# Designing a minibinder against CtsR

The target is the transcriptional regulator CtsR from Negativicoccus succinicivorans, or possibly one domain of it: MGKMVADRIERFIMRRFLEEKAQEIILQRKEIADALNCAPSQISYVLSTRFSPEKGFSVESRRGLGGFIRITVIRPLVGEDNDRLTIADIDKALYNLLQEAVITQREAQFLHEAFLTIWQETEGNMRRHLMLQLQKRINQLF

The starting design is a 70-residue minibinder: SEEEKRKEKEEKLREGLKFIAEQFEKAVESGNKKLQKVFFELIEFARERVKDYPKIYKMAEEYIEEMKKA

Co-folded model of the target and the binder:
Amino acid sequence: MGKMVADRIERFIMRRFLEEKAQEIILQRKEIADALNCAPSQISYVLSTRFSPEKGFSVESRRGLGGFIRITVIRPLVGEDNDRLTIADIDKALYNLLQEAVITQREAQFLHEAFLTIWQETEGNMRRHLMLQLQKRINQLF
Amino acid sequence: SEEEKRKEKEEKLREGLKFIAEQFEKAVESGNKKLQKVFFELIEFARERVKDYPKIYKMAEEYIEEMKKA
Repeated sequence: MGKMVADRIERFIMRRFLEEKAQEIILQRKEIADALNCAPSQISYVLSTRFSPEKGFSVESRRGLGGFIRITVIRPLVGEDNDRLTIADIDKALYNLLQEAVITQREAQFLHEAFLTIWQETEGNMRRHLMLQLQKRINQLF
Repeated sequence: SEEEKRKEKEEKLREGLKFIAEQFEKAVESGNKKLQKVFFELIEFARERVKDYPKIYKMAEEYIEEMKKA
């Protein structure tokens, strides 16, 4: 499987997490396949290799129900113990929006500076909550 | 349906604007000028991205007007 296709599938799934407030998302295999013009087997590969328990995810797939996929975060996407991971998640989200031409480079720079300022001016659970909420709300604009 | 999806997005946009406005108010209460500026700029950004939703655009403008008074 080409890394480009697998990366696109992973980004599609991660974007959905940023759109949702919860630590769980539900997708249809058809939804991903149609959006990215990829095969169901390529989706299954990404789920098994990039959304595994050691990566912080739990995947439930219901073959008898037409390919519904439930992905649950079993560890926080944002954690106080790994500040670099939180910044990397923000950068990844902004990079994807820029690559899709949803935002301009100037807009991406603005949002990055905004999130960084909020990160620096907050801490603990307040920081975690704000980062998750802001990522969700920014994604809803598009 | 398309109409249902549009109404769902409008509600999410309303909640997002409310959230930003609430964070601005909390920043005013705490005296944190950096956060005040950031949330003001974020609602201005949101306004520019919701022009296709006239009621939401008006709501954003009303929040901006209120924030200027603080």

The site is a mostly helical surface of the target, where hydrophobic residues such as Phe110, Ile118, Leu130, Leu134 and Leu141 lie alongside the polar Glu107, Glu121, Gln133, Arg137 and Gln140. The binder meets it with its first two helices and the loop between them. Every residue numbered above 100 here is the target's, and all others are the binder's. All structures and outcomes are computed rather than measured, with each mutation judged by how its modelled interface is rated.

1. What happens with Gly16Ala, which adds a methyl group in the binder's first helix where glycine only grazes the target's Arg137? The variant is a better predicted binder and becomes the best design so far. Ala16 rests against Arg137 and Leu141. Nearby, Phe19 reaches Arg137, Glu15 forms a hydrogen bond to Gln140, and Lys9 forms one to the backbone of Gln140. The methyl probably fills a small gap, and alanine may also steady the helix, since it favors that conformation more than glycine does.

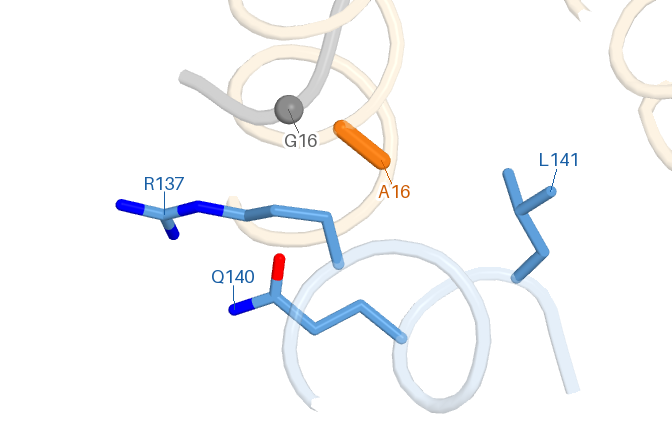
Gly16Ala is shown with the old residue in gray, the new side chain in orange and the target's Arg137, Gln140 and Leu141 in blue. These views use one predicted model apiece and draw its polar contacts as dashes; the text goes by what most predictions agree on, which may be fewer bonds.

2. In the second helix, Phe39 lies against the target's Ile118 and Leu130, so what comes of Phe39Leu, which trades its ring for a smaller hydrophobic group? The result is a far poorer predicted binder, and Phe39 stays. The variant cannot be placed reliably on the target, which leaves no new contacts to interpret. Leucine may lack the reach and broad surface needed to cover this patch.

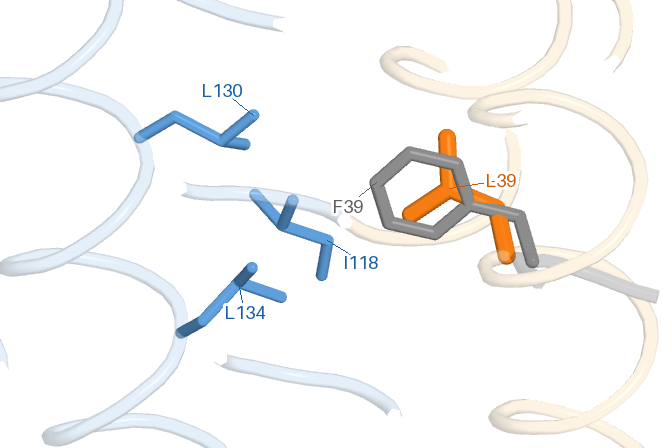
Phe39Leu appears with the target's Ile118, Leu130 and Leu134.

3. How does the design respond to Lys12Gln, which removes a positive charge from a first-helix residue that leans on the target's Gln140? It is about as good a predicted binder as before, and Lys12 is retained. Glutamine touches Gln140 as lysine does, while elsewhere Phe39 loses contact with Leu130. The contact at position 12 seems not to depend on charge, which is reasonable for a neutral partner.

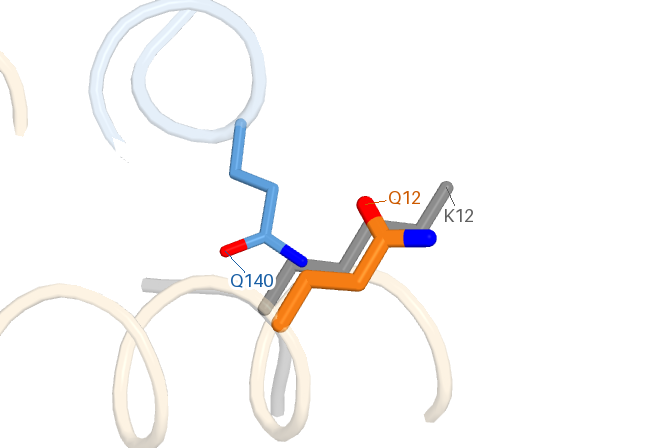
Lys12Gln is drawn beside the target's Gln140.

4. Val38, in the second helix, sits against the target's Ala114 and Ile118. What does a large aromatic side chain do here, in Val38Tyr? It makes a much poorer predicted binder, and the mutation is dropped. No dependable arrangement of the complex emerges, so contacts cannot supply the reason. A plausible inference is that the helices approach closely around the small Ala114, leaving room for valine but too little for tyrosine.

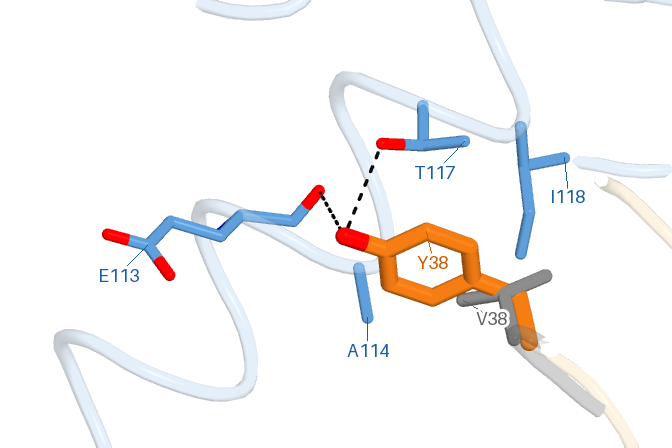
Val38Tyr is shown with the target's Glu113, Ala114, Thr117 and Ile118.

5. Near the start of the second helix, Lys34 lies along the target's Glu121 and forms a salt bridge with it. What follows from Lys34Pro? This variant is a poorer predicted binder, so lysine remains. Proline still touches Glu121 but cannot pair with its charge, and in the first helix the Glu15 hydrogen bond to Gln140 and the Ala16 contact with Leu141 disappear. Losing the salt bridge is a likely cause, though proline's constraint on the backbone may contribute.

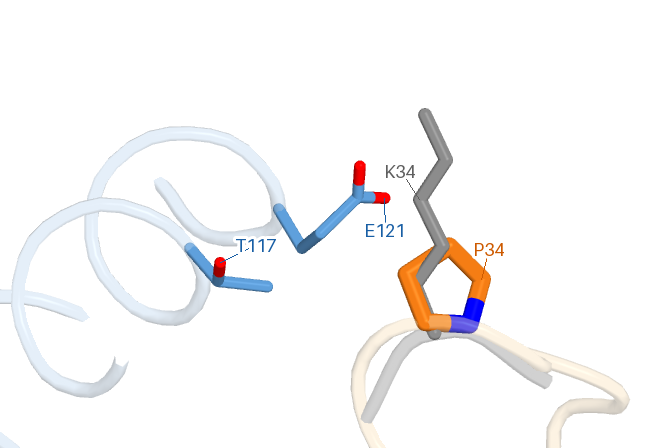
Lys34Pro appears beside the target's Thr117 and Glu121.

6. What about Leu42Met, which puts a longer, more flexible chain in the middle of the second helix, where leucine meets the target's Phe110 and Ala114? A poorer predicted binder results, and Leu42 is kept. Methionine leaves those partners for Leu134, which Phe39 now also touches. Meanwhile Glu15 loses its hydrogen bond to Gln140, and Ala16 parts from Leu141. Both side chains are hydrophobic, so the difference probably lies in how leucine's branched shape seats the helix.

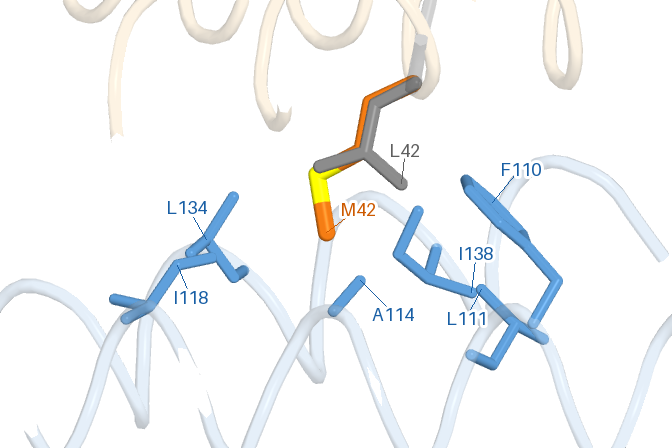
Leu42Met is drawn among target residues including Phe110, Ala114 and Leu134.

7. And if the same leucine, next to Phe110 and Ala114, gives way to an aromatic ring in Leu42Phe? The design becomes a far poorer predicted binder, and the mutation is set aside. Phe42 contacts the target's Leu111, Leu134 and Ile138 instead. Phe39 gains Leu134, and the hydrogen bond from Glu15 to Gln140 is lost. The ring finds hydrophobic partners, but its bulk may disturb the fit of the surrounding interface.

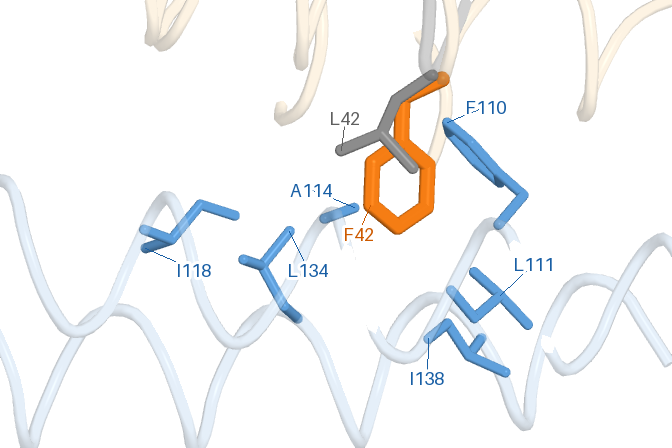
Leu42Phe is shown with the target's Phe110, Leu111, Ala114, Ile118, Leu134 and Ile138.

8. Back in the first helix, Phe19 nestles among the target's Leu130, Gln133, Leu134 and Arg137. What is the effect of adding a hydroxyl through Phe19Tyr? The variant is a better predicted binder, and Tyr19 joins Ala16 in the best design so far. Tyrosine keeps the same neighbors, and Phe39 gains contact with Leu134. No new hydrogen bond appears to explain the improvement. Perhaps a ring with a polar tip suits a spot where leucines adjoin glutamine and arginine.

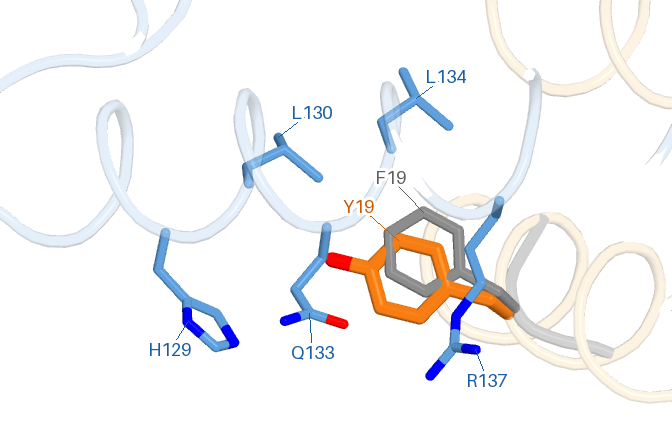
Phe19Tyr appears with the target's His129, Leu130, Gln133, Leu134 and Arg137.

9. With Phe39 now touching the target's Ile118, Leu130 and Leu134, how does Phe39Val fare? It is a much poorer predicted binder and is not carried forward. Valine makes no consistent contact with the target. Elsewhere Leu35 separates from Glu121, Leu42 loses the contact it has by now made with Leu134, and Glu15 loses its hydrogen bond to Gln140. Like leucine at this position, valine appears too short to span the gap between the proteins.

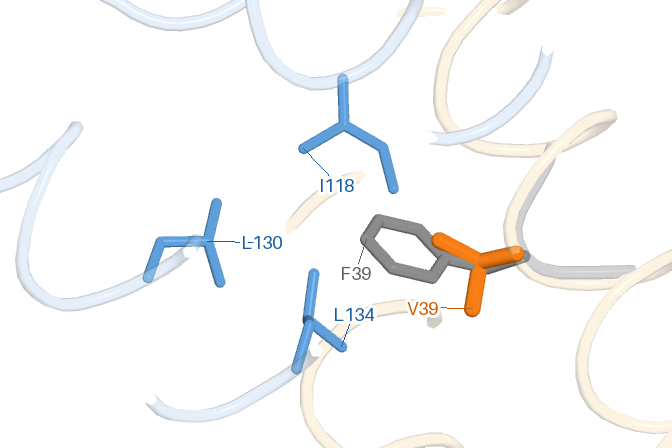
Phe39Val is drawn with the target's Ile118, Leu130 and Leu134.

10. Tyr19 touches the target's positively charged Arg137 as well as Leu130, Gln133 and Leu134. What does a negative charge bring, in Tyr19Glu? It yields a far poorer predicted binder, so tyrosine stays. Glutamate only brushes Gln133 and Arg137 and leaves the leucines altogether. The hydrogen bonds from Lys9 and Glu15 to Gln140 go too, as does the contact of Leu42 with Leu134. Any attraction to the arginine apparently falls short of replacing the ring's hydrophobic packing.

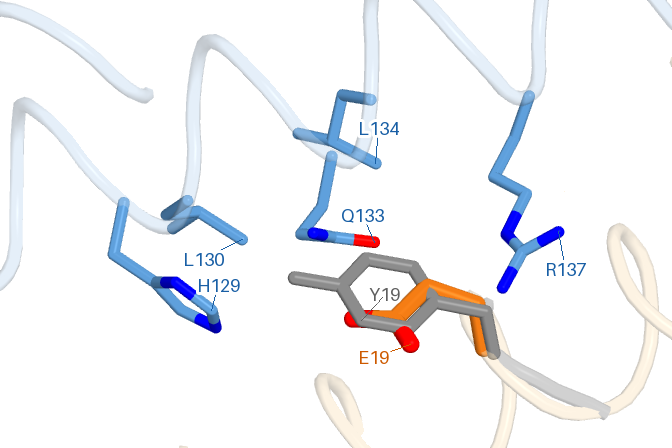
Tyr19Glu is shown among the target's His129, Leu130, Gln133, Leu134 and Arg137.

11. Farther along the second helix, Phe45 is surrounded by the target's Glu107, Phe110, Leu111, Leu141 and Phe142. Where does the small, polar replacement Phe45Thr leave the design? It is a far poorer predicted binder, and Phe45 is retained. Threonine reaches only Phe142, while the Glu15 hydrogen bond to Gln140 and the Leu42 contact with Leu134 are lost. Removing the ring probably leaves a largely hydrophobic pocket unfilled.

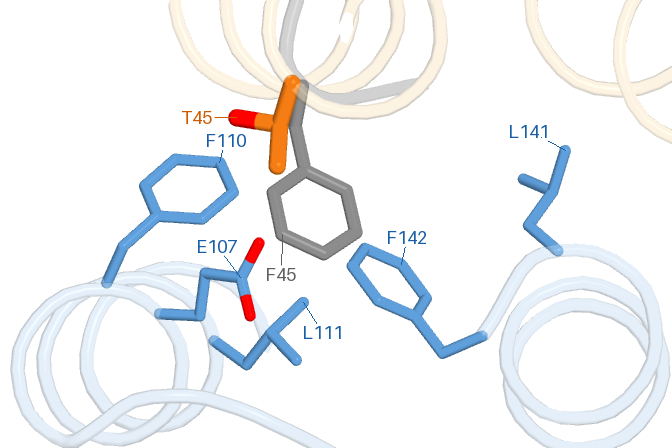
Phe45Thr appears with the target's Glu107, Phe110, Leu111, Leu141 and Phe142.

12. What of Tyr19Lys, which places a long, positively charged chain where the ring meets the target's Leu130, Gln133, Leu134 and Arg137? This is a much poorer predicted binder, and the best design so far is unchanged. The modelling settles on no trustworthy placement, so the reason must be inferred from chemistry. Lysine offers no flat face to the leucines, and its charge may be repelled by Arg137.

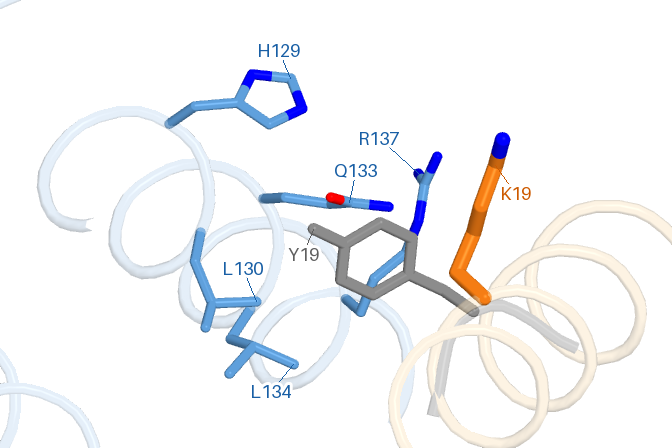
Tyr19Lys is drawn with the target's His129, Leu130, Gln133, Leu134 and Arg137.

13. How does a short acidic side chain, in Tyr19Asp, compare with the tyrosine lying across that same patch from Leu130 to Arg137? The variant comes out a far poorer predicted binder and is discarded. Aspartate does form a hydrogen bond to Gln133 and a salt bridge with Arg137, but it touches neither Leu130 nor Leu134, and Glu15 loses its bond to Gln140. Together with glutamate and lysine, it suggests that covering the leucines with a ring matters more here than pairing charges.

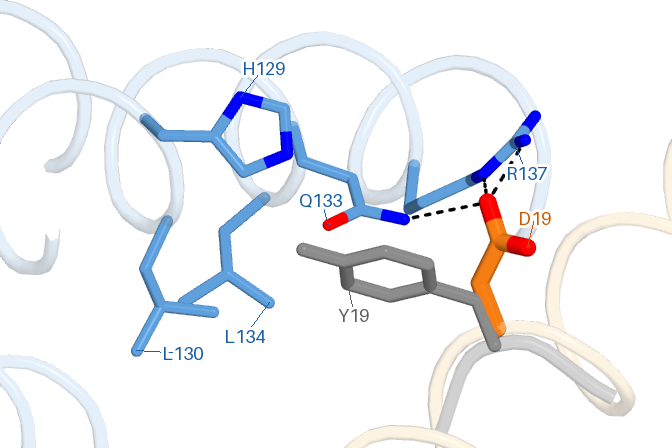
Tyr19Asp is shown beside the target's His129, Leu130, Gln133, Leu134 and Arg137.

14. Glu41, a charged residue in the second helix, rests on the target's hydrophobic Phe110. What happens when Glu41Val makes it nonpolar? The outcome is a much poorer predicted binder, so glutamate is kept. Valine still touches Phe110, but the neighboring Leu42 no longer does, and the Glu15 hydrogen bond to Gln140 is absent. These changes do not fully explain so large an effect. Valine branches close to the backbone and is less suited to a helix, which may unsettle the local packing.

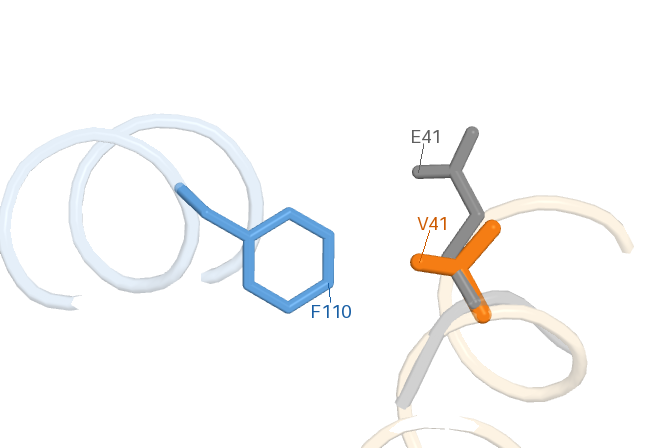
Glu41Val appears next to the target's Phe110.

15. Now that Tyr19 is present and Leu42 touches the target's Leu134 along with Phe110 and Ala114, what does Leu42Phe do? Once again it gives a far poorer predicted binder, and leucine stays. The ring keeps all of leucine's partners and adds Leu111, Phe115 and Ile138. Leu13 also gains Gln140 and Arg49 forms a hydrogen bond to the backbone of Leu141, though Glu15 loses its bond to Gln140. The contacts alone do not account for the result. The ring may be crowded, touching more of the target while fitting it less well.

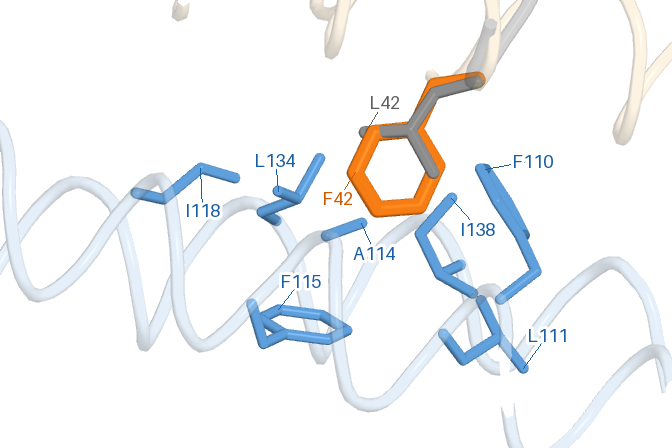
Leu42Phe is drawn among the target's Phe110, Leu111, Ala114, Phe115, Ile118, Leu134 and Ile138.

16. What comes of Phe45Leu, which keeps a hydrophobic side chain where the ring meets the target's Glu107, Phe110, Leu111, Leu141 and Phe142? The variant is a far poorer predicted binder and is not adopted. Leucine loses Leu141 but retains the other partners, a modest change for such a large effect. Taken with the threonine result, this suggests that the pocket needs the ring's full volume, and perhaps its aromatic interactions with Phe110 and Phe142.

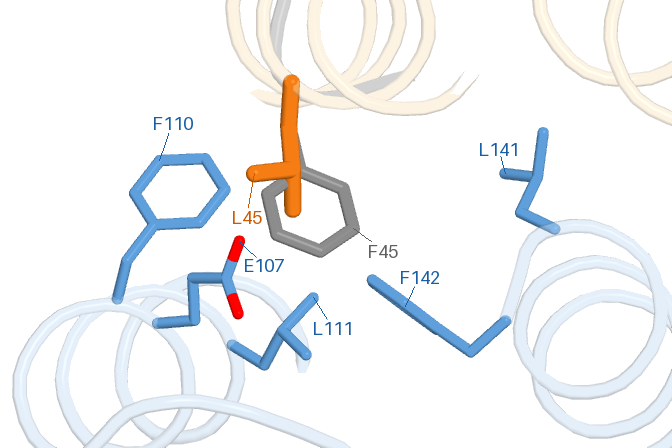
Phe45Leu is shown with the target's Glu107, Phe110, Leu111, Leu141 and Phe142.

17. In the first helix, Glu15 forms a salt bridge with the target's Arg137 and a hydrogen bond to Gln140. What is the effect of trimming it with Glu15Ala? The design is about an equally good predicted binder, and Glu15 remains. Alanine makes only glancing contact with Arg137 and Gln140. Glutamate's polar bonds may barely repay the cost of displacing water, or alanine's preference for helices may offset their loss. Either way, the missing Glu15 hydrogen bond is unlikely by itself to explain the earlier poorer variants.

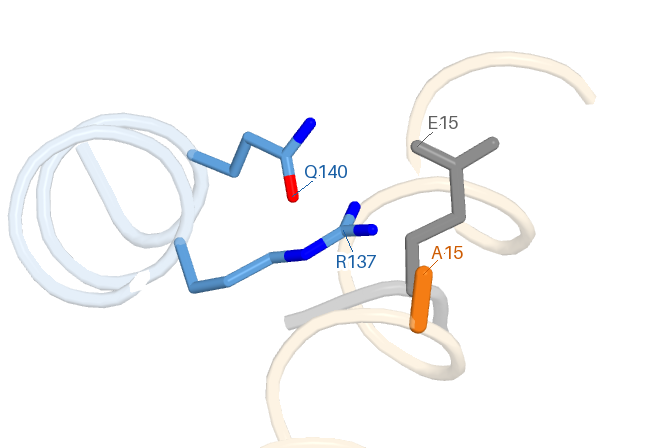
Glu15Ala appears beside the target's Arg137 and Gln140.

18. How does Phe39Leu behave alongside Tyr19, with the original ring now against the target's Ile118, Leu130 and Leu134? Here too it is a much poorer predicted binder, so Phe39 is kept. Leucine holds no stable contact with the target. The Lys34 salt bridge to Glu121, the Leu42 contact with Leu134 and the Glu15 hydrogen bond to Gln140 all vanish. This supports the inference that the smaller side chains cannot reach the surface that phenylalanine covers.

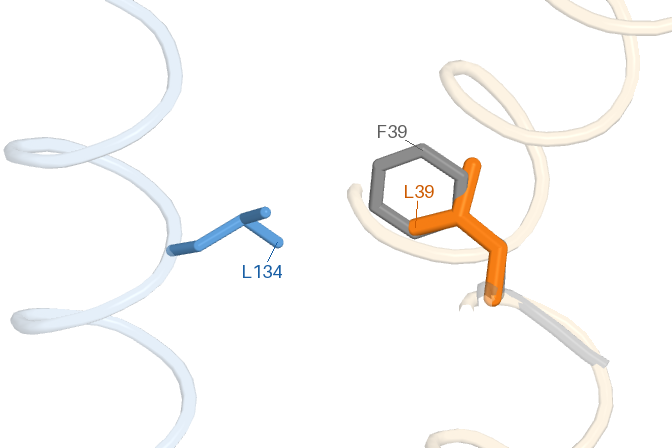
Phe39Leu is drawn near the target's Leu134, with the previous binder superimposed on the new pose.

19. Ala16 sits against the target's Arg137 and Leu141, so what does a longer side chain achieve in Ala16Met? It makes neither a clearly better nor a clearly poorer predicted binder, and alanine stays. Methionine keeps those partners and extends to Ile138. Leu13 shifts from Leu141 to Gln140, Arg49 gains Leu141, and Glu15 loses both its salt bridge and its hydrogen bond. The added packing may simply balance the rearrangement around it.

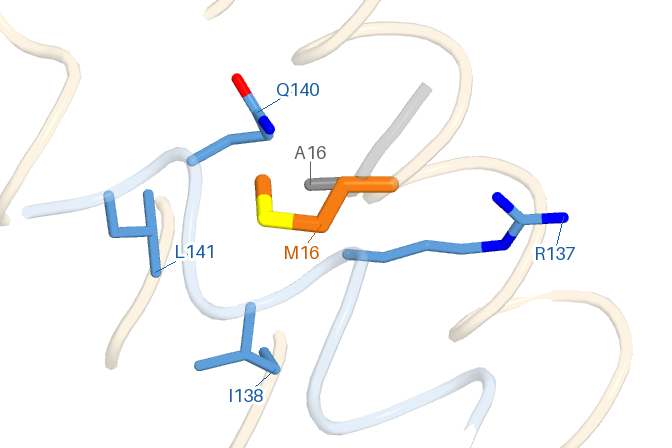
Ala16Met is shown with the target's Arg137, Ile138, Gln140 and Leu141.

The best design overall carries Gly16Ala and Phe19Tyr. It is a far better predicted binder than the starting design, and its interface is modelled with confidence. Its sequence is: SEEEKRKEKEEKLREALKYIAEQFEKAVESGNKKLQKVFFELIEFARERVKDYPKIYKMAEEYIEEMKKA

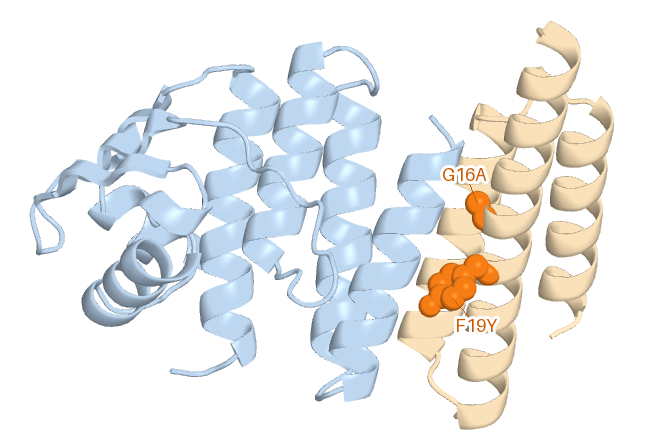
The final complex is shown with the target in pale blue, the binder in pale orange and the side chains from Gly16Ala and Phe19Tyr as orange spheres.

What, then, does this target want from a binder? The predictions favor a closely fitted hydrophobic face built around aromatic residues at binder positions 19, 39 and 45. At 19, tyrosine is preferred to phenylalanine against the target's Leu130, Gln133, Leu134 and Arg137. Phenylalanine suits position 39, where it reaches Ile118, Leu130 and Leu134, and position 45, where it sits among Phe110, Leu111, Leu141 and Phe142. Between the rings, the favored residues are valine at 38 and leucine at 42, both facing Ala114. At 16, alanine does better than glycine, and methionine is tolerated without further gain.

Around this core, the predictions favor keeping Lys34 paired with the target's Glu121 and keeping Glu41 beside Phe110, whereas the charges at 12 and 15 each appear dispensable. Asn32 and Arg49 make polar contacts with the target, but their importance is untested. The changes to avoid are a charged residue at 19, a smaller side chain at 39 or 45, a bulky ring at 38 or 42, methionine at 42, proline at 34 and valine at 41. On this surface, matching shape seems to do more for predicted binding than simply adding contacts.